Client: What surface does this 84-residue minibinder cover on its target, a DUF1573 domain-containing protein from Flavobacteriales?

The target sequence is: MKKLMFVGAFALGFSSLFAQTLSLEKEEIQFGNIKLNTDVTSKIKVTNTGDKPLILKSVVGSCGCTAPEYPKTPIAPGASADITIKYSSGAVAGDFNKSVTITSNDPASSRKIFRVKGKAQ

The starting binder is: GYLKRELKRSVKQAERLVRILEKAAKKRSGKQREDINEITTILKMTIRVAKEEDEKPEDEEEYFELITDVLQDLMMEGIALLQQ

Predicted complex (target, then binder):
Amino acid sequence: MKKLMFVGAFALGFSSLFAQTLSLEKEEIQFGNIKLNTDVTSKIKVTNTGDKPLILKSVVGSCGCTAPEYPKTPIAPGASADITIKYSSGAVAGDFNKSVTITSNDPASSRKIFRVKGKAQ
Amino acid sequence: GYLKRELKRSVKQAERLVRILEKAAKKRSGKQREDINEITTILKMTIRVAKEEDEKPEDEEEYFELITDVLQDLMMEGIALLQQ
């Protein structure tokens, strides 16, 4: 009986901590070697691991060469959605490491960042 | 401010449309019913988000506008389904 009281106190006392929660599948998209003047596309999965609807307020790349597409509608508890990244390489060869910032209604971590990496040659 | 009042108005409109969509779904079957139910579910989730953010003391104007735009787009899609 007293053990149930302790469990209830710990779990229920933090019930406000089970709001909408954005979980990223990975912290980077690696395109590897890509050609100059070429567009490449990949996806990264976001999951709502919380118990309230999650909205992606914005997904913004650090430059115009990184063009995100993402769902504007809420992601249900336990559901996932894809952020699609189109990276446009330019005429200049070299490594790239661009950031993408996700802003959401996750109250604990309203901003998350992932990288878009590769080498244009 | 103005954007918060517009969000509240859009929420009321969306709630009314949800009731209409639920009635319409009962009168349809197959793909039409499935599509109406899907939009209704998404609309209800968006309404819930809008109401929860309305209670925050530090609200961003851009966020109110974003949610209002999403509600309006969903409502337009729902109305289009009713007209099929």
């Amino acid at each position: 009986m007293k053990k149930l009281m302790f469990v209830g106190a710990f779990a229920l006392g933090f019930s406000s901590l089970f709001a909408q929660t954005l979980s990223l599948e990975k912290e980077e998209i690696q395109f590897g070697n890509i050609k100059l003047n070429t567009d490449v596309t990949s996806k990264i999965k976001v999951t709502n691991t919380g118990d309230k609807p999650l909205i992606l307020k914005s997904v913004v790349g650090s430059c115009g060469c990184t063009a995100p597409e993402y769902p504007k509608t809420p992601i249900a508890p336990g559901a996932s959605a894809d952020i699609t990244i189109k990276y446009s390489s330019g005429a200049v060869a070299g490594d790239f490491n661009k950031s993408v910032t996700i802003t959401s209604n996750d109250p604990a971590s309203s901003r998350k960042i992932f990288r878009v990496k590769g080498k244009a040659q | 401010g103005y954007l918060k009042r517009e969000l509240k108005r859009s929420v009321k409109q969306a709630e009314r449309l949800v009731r209409i969509l639920e009635k319409a779904a009962k009168k349809r079957s197959g793909k039409q019913r499935e599509d109406i139910n899907e939009i209704t579910t998404i609309l209800k989730m968006t309404i819930r988000v809008a109401k929860e953010e309305d209670e925050k003391p530090e609200d961003e104007e851009e966020y109110f506008e974003l949610i209002t735009d999403v509600l309006q787009d969903l409502m337009m899609e729902g109305i289009a389904l009713l007209q099929q």

Consultant: The site is mostly loops, with a little strand. It includes target Lys52, Pro53 and Ile55 through Lys57, a second stretch from Tyr70 to Ala76, and Asn105. All structures and effects on binding here come from computation, not experiment. Each step makes replacements in the parent, meaning the best binder so far, and is judged against it.

Client: If we introduce I42R in helix 2, should we expect the binder to improve?

Consultant: No, expect a decline, so the start remains the parent. A branched hydrophobic side chain becomes long and positively charged, but neither version has a reliable placement on the target, so contacts cannot explain the result.

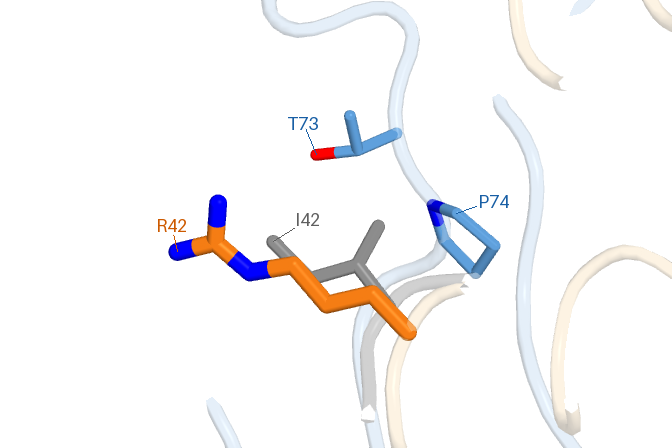
I42R is shown near target Thr73 and Pro74, with the old side chain gray, the new one orange and target residues blue. Dashes in these pictures mark polar contacts in a single prediction; some don't hold up in repeat predictions, and the text doesn't count them.

Client: Can you help me understand how V49F affects recognition of the target?

Consultant: Recognition is predicted to suffer, and the binder keeps Val49. Phenylalanine is also hydrophobic but adds considerable bulk to helix 2. With both poses uncertain, the cause stays open.

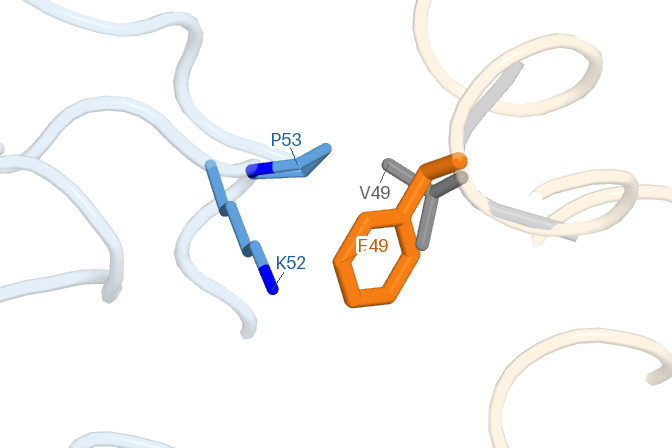
V49F is shown with target Lys52 and Pro53, the old binder laid onto the new pose.

Client: Hypothetically, would R9K make binding worse or better?

Consultant: Neither, by the prediction, so binder Arg9 stays. This replacement in helix 1 preserves a long, positive side chain, and the binder still has no dependable pose.

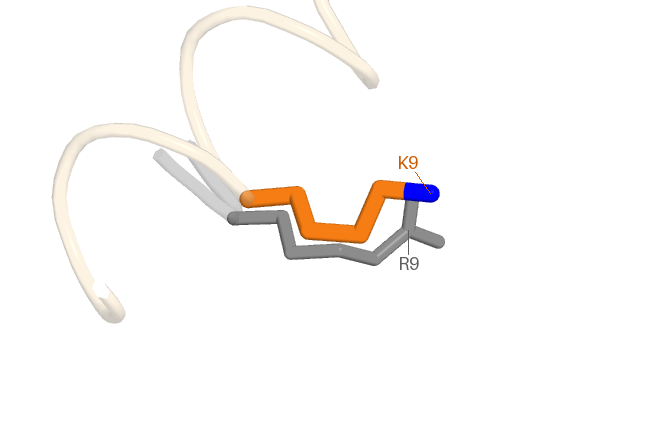
R9K is shown with no target residue close enough to be drawn.

Client: Should we expect an improvement from I42M?

Consultant: No, expect weaker binding, and the parent is unchanged. Methionine is unbranched and more flexible than isoleucine, but there are no trustworthy contacts to compare.

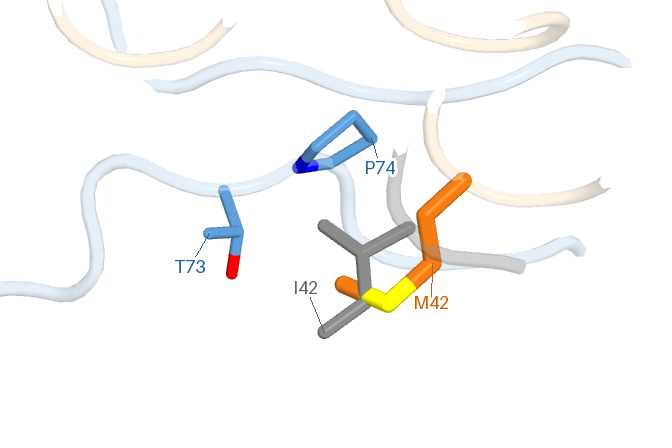
I42M is shown near target Thr73 and Pro74.

Client: I wonder what T46W does to recognition.

Consultant: It suffers in the model, so binder Thr46 is retained. A small polar residue in helix 2 becomes the largest aromatic one. Neither binder settles convincingly on the target, which leaves the decline unexplained.

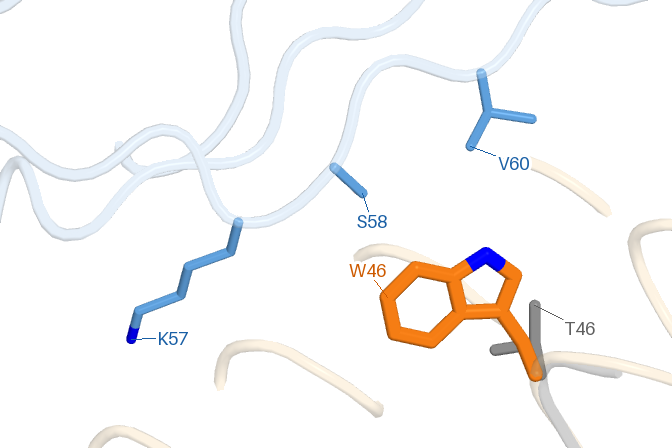
T46W is shown with target Lys57, Ser58 and Val60, the old binder laid onto the new pose.

Client: Would V70R, in helix 3, make this a worse binder or a better one?

Consultant: Better, as predicted, and it becomes the parent. Where the valine version has no clear pose, this one does: binder Arg70 hydrogen bonds to the backbone of target Leu56, Lys57 and Lys72, and rests against Lys72.

A positive residue may seem odd beside lysines, but loops often leave backbone carbonyl oxygens available. Arginine has the reach and the donors to engage several at once, so it plausibly anchors the binder across both stretches of the site.

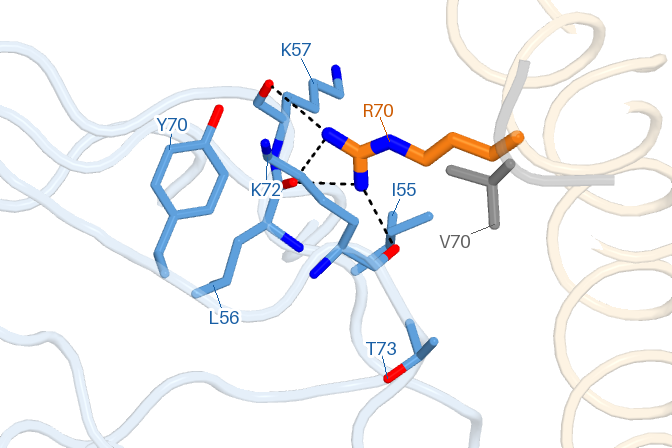
V70R is shown with target Ile55, Leu56, Lys57, Tyr70, Lys72 and Thr73.

Client: If we introduce I42M into this parent, should it improve?

Consultant: No, a decline is expected here too, and the replacement is dropped. Binder Ile42 lies against target Thr73, whereas with methionine the whole pose becomes uncertain. Perhaps the more flexible chain supports that contact less well.

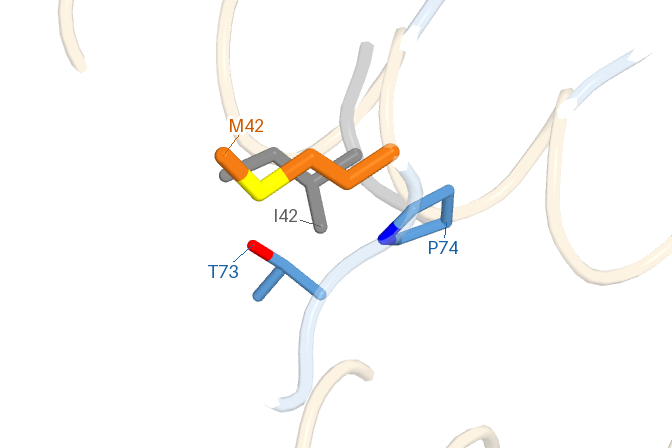
I42M is shown beside target Thr73 and Pro74.

Client: How does M45V affect the way the binder recognises the target?

Consultant: Predicted recognition suffers badly, so binder Met45 stays. From helix 2 it touches target Pro53, Pro74 and Ala76, and with valine no reliable pose remains. Those prolines and the alanine offer a nonpolar patch that methionine can reach across. Valine is probably too short, and it is also less favorable in a helix.

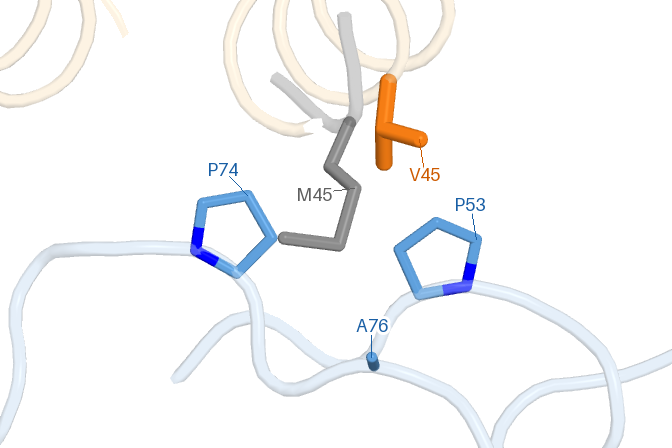
M45V is shown with target Pro53, Pro74 and Ala76.

Client: Hypothetically, is binding worse or better with L74F?

Consultant: Far better in the prediction, and this is the new parent. Binder Leu74, in helix 3, only grazes target Thr73, while Phe74 sits against both Thr73 and Pro74. Aromatic faces pair well with proline rings, which may explain the gain. It comes despite the loss of a hydrogen bond from binder Arg48 to the backbone of target Asp51.

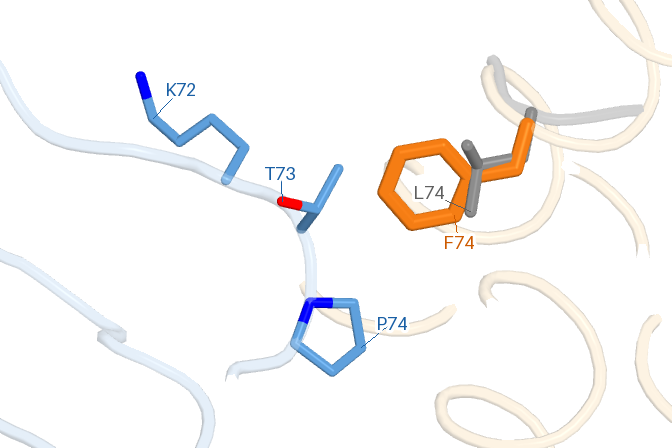
L74F is shown with target Lys72, Thr73 and Pro74.

Client: Should we expect L66Y to improve the binder?

Consultant: No, expect a large decline, so the parent stands. Binder Leu66, in helix 3, leans on target Lys57. Tyrosine keeps that contact, reaches target Ile55 and hydrogen bonds to the backbone of Leu56. However, binder Arg70 loses its backbone bonds to target Leu56, Lys57 and Lys72. The tyrosine seems to compete for the same backbone, gaining less than it displaces.

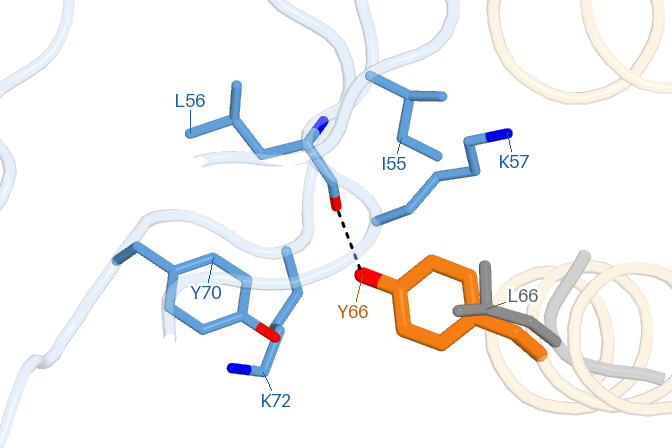
L66Y is shown with target Ile55, Leu56, Lys57, Tyr70 and Lys72.

Client: Could you explain the effect of I67F on recognition?

Consultant: Recognition is predicted to suffer, and the binder keeps Ile67. That helix 3 residue touches target Ile55. Phenylalanine also reaches target Lys57, and binder Glu53 gains a salt bridge to that lysine, but binder Phe74 loses contact with target Pro74. The extra bulk may shift the interface in a way the new contacts do not repay.

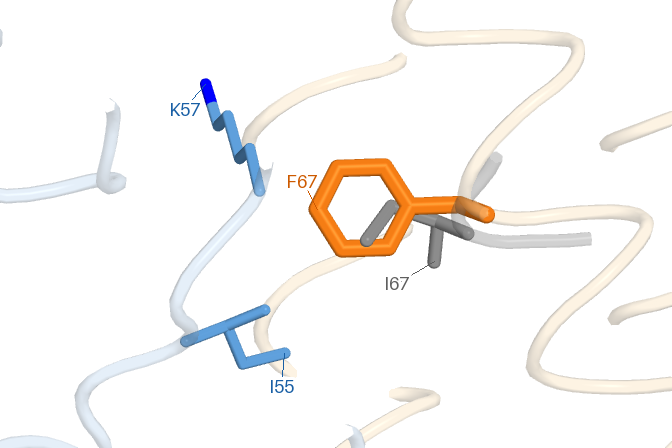
I67F is shown with target Ile55 and Lys57.

Client: Would R48Q/F74T make binding worse or better?

Consultant: Neither, as computed, so the pair is not carried forward. Binder Arg48, in helix 2, lies against target Lys52 and Pro53, while glutamine keeps only Pro53. Binder Thr74 makes no stable contact, giving up the ring's hold on target Thr73 and Pro74.

The contacts do not explain why these losses cost nothing. Removing a positive charge beside target Lys52 might compensate, but neither replacement is tested alone.

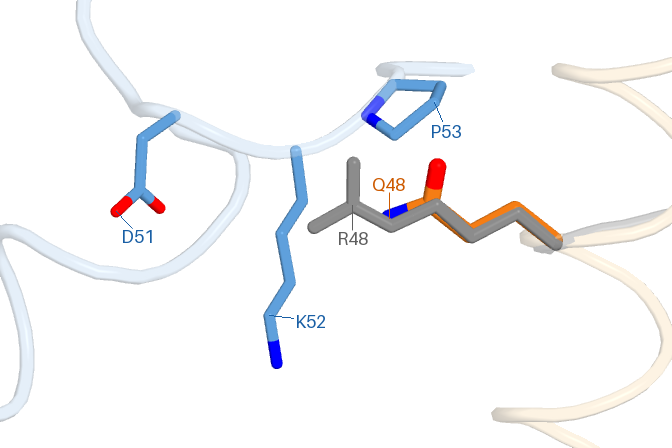
R48Q is shown with target Asp51, Lys52 and Pro53.

Client: If we introduce R48F, should we expect an improvement?

Consultant: Yes, improvement is expected, and binder Phe48 joins the parent. It touches target Lys52 and Pro53 just as arginine does, so the difference probably lies in chemistry. A neutral ring can cover the proline and the hydrocarbon part of the lysine without bringing like charges together.

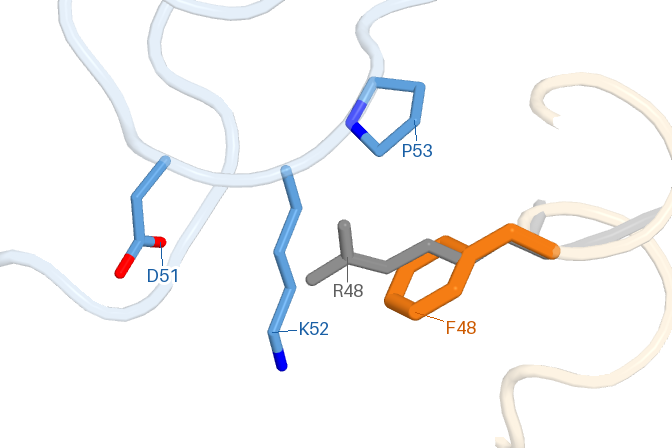
R48F is shown with target Asp51, Lys52 and Pro53.

Client: I wonder how recognition responds to R70E.

Consultant: It suffers greatly in the model, so binder Arg70 stays. Glutamate still touches target Lys72, but the backbone bonds to Leu56, Lys57 and Lys72 vanish. Binder Glu52 trades its salt bridge with target Lys52 for a hydrogen bond to target Asn105. Target Lys57 also loses contact with binder Leu66 and ends up near the like charge of binder Lys56.

A negative charge looks attractive among lysines, but a carboxylate cannot donate hydrogen bonds to carbonyls, and that appears to be this position's job.

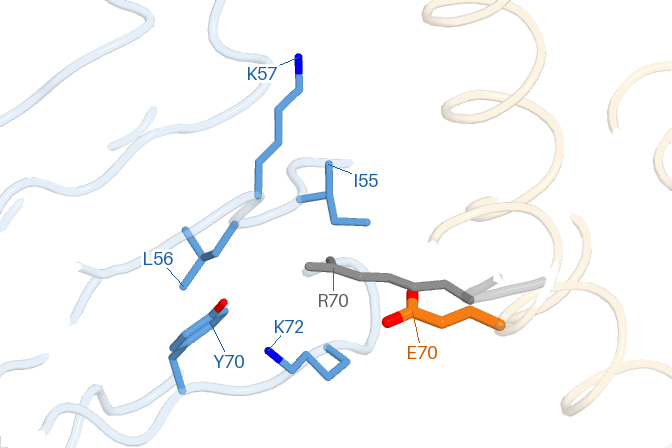
R70E is shown with target Ile55, Leu56, Lys57, Tyr70 and Lys72.

Client: Hypothetically, would E60D/Y63F leave the binder worse or better?

Consultant: Far better, by the prediction, and both enter the parent. In a binder loop, Glu60 has no lasting target contact, whereas Asp60 forms a salt bridge with target Lys57. In helix 3, binder Phe63 keeps the tyrosine's contact with that lysine and adds target Asn105. Binder Val49 also gains contact with target Pro53, and binder Glu52 with target Lys52.

Target Lys57 now has both an acid and a nonpolar ring beside it, which should suit its charged tip and hydrocarbon stem. This step alone cannot divide the credit.

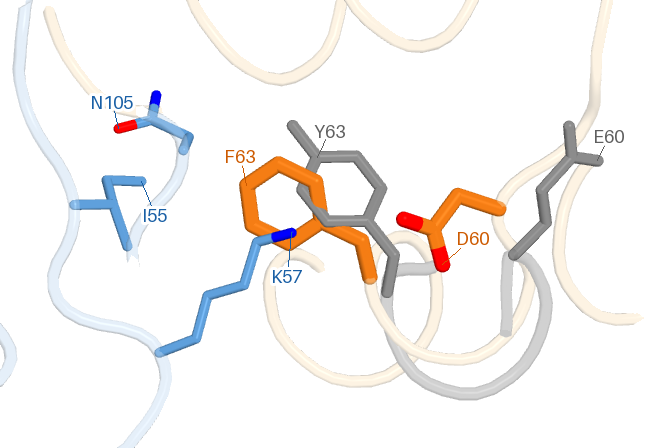
E60D/Y63F is shown with target Ile55, Lys57 and Asn105.

Client: Should the binder improve with I42Y?

Consultant: No, expect no meaningful change, so binder Ile42 remains. Tyrosine keeps the contact with target Thr73 and adds Pro74, but binder Arg70 loses its bond to the backbone of target Lys57. The gain and loss may roughly cancel.

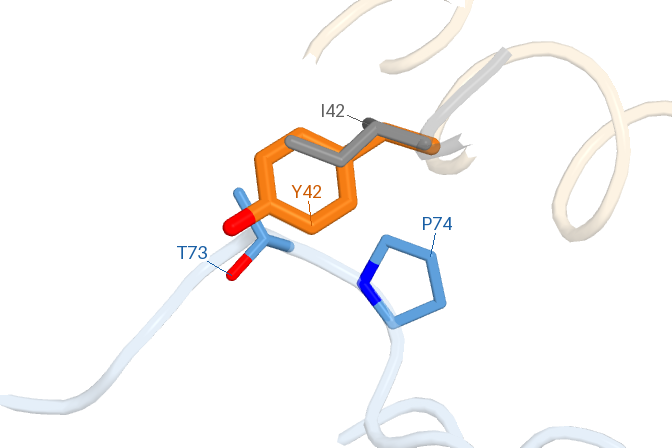
I42Y is shown with target Thr73 and Pro74.

Client: What effect does I42T have on recognition?

Consultant: Predicted recognition looks essentially the same, and the parent is kept. Threonine touches target Thr73 as isoleucine does. This modest contact evidently tolerates a smaller, more polar side chain.

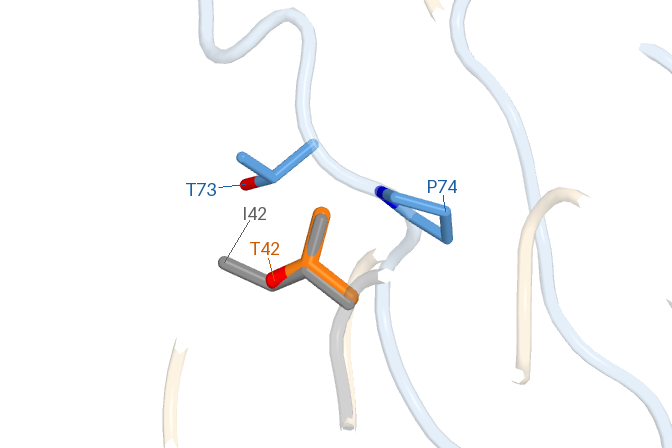
I42T is shown with target Thr73 and Pro74.

Client: Would D60E make binding worse or better?

Consultant: Worse, as modelled, so binder Asp60 stays. Glutamate loses the salt bridge to target Lys57, and a gained contact between binder Ile67 and target Ile55 does not make up for it. The charge is identical, so the shorter chain probably positions it better. Because binder Phe63 is unchanged, this isolates a contribution from the aspartate.

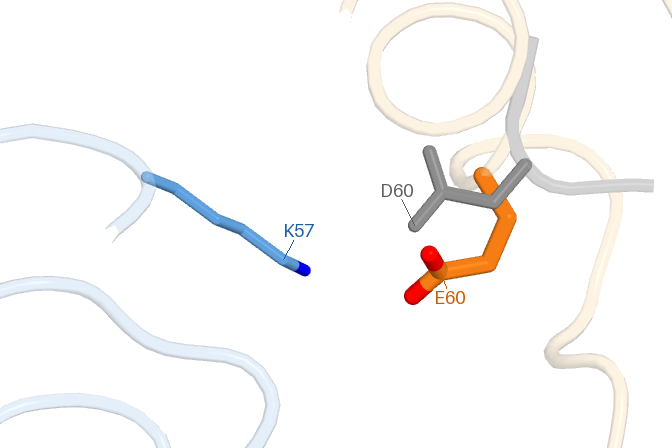
D60E is shown with target Lys57.

Client: Which design ranks highest overall?

Consultant: The one carrying R48F/E60D/Y63F/V70R/L74F. It is predicted to bind far better than the start, with a confidently modelled interface.

Its sequence is: GYLKRELKRSVKQAERLVRILEKAAKKRSGKQREDINEITTILKMTIFVAKEEDEKPEDDEEFFELITDRLQDFMMEGIALLQQ

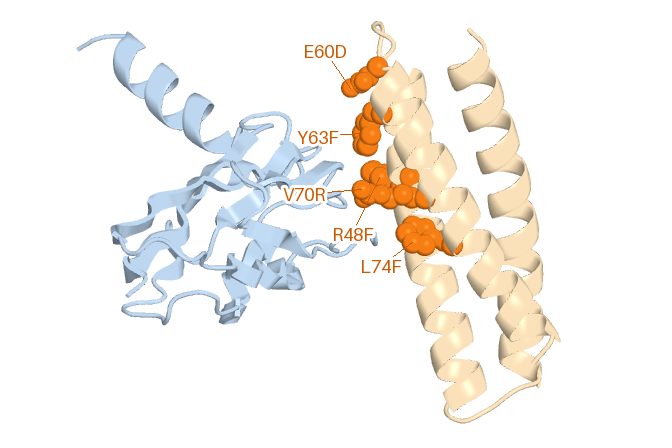
The whole final complex is shown with the target pale blue, the binder pale orange and the side chains that differ from the start as orange spheres.

Client: So what does this target want from a binder?

Consultant: The predictions favor a long hydrogen bond donor, binder Arg70, at the backbone of target Leu56, Lys57 and Lys72. They also favor nonpolar cover for the target's prolines: binder Met45 across Pro53, Pro74 and Ala76, binder Phe48 and Val49 at Pro53, and binder Phe74 at Thr73 and Pro74. That last ring beats leucine, although threonine is tolerated there when paired with binder Gln48.

The target's lysines seem best met by packing plus a well-placed acid. Binder Asp60, Phe63 and Leu66 surround target Lys57, while binder Phe48 and Glu52 meet target Lys52. Binder position 42 accepts isoleucine, threonine or tyrosine, though methionine and arginine fare worse in earlier parents.

In the binder, the predictions argue against an acid at 70, a short branched residue at 45 and a longer acid at 60. They also disfavor tyrosine at 66 and phenylalanine at 67, where new contacts come at the expense of those made by Arg70 or Phe74.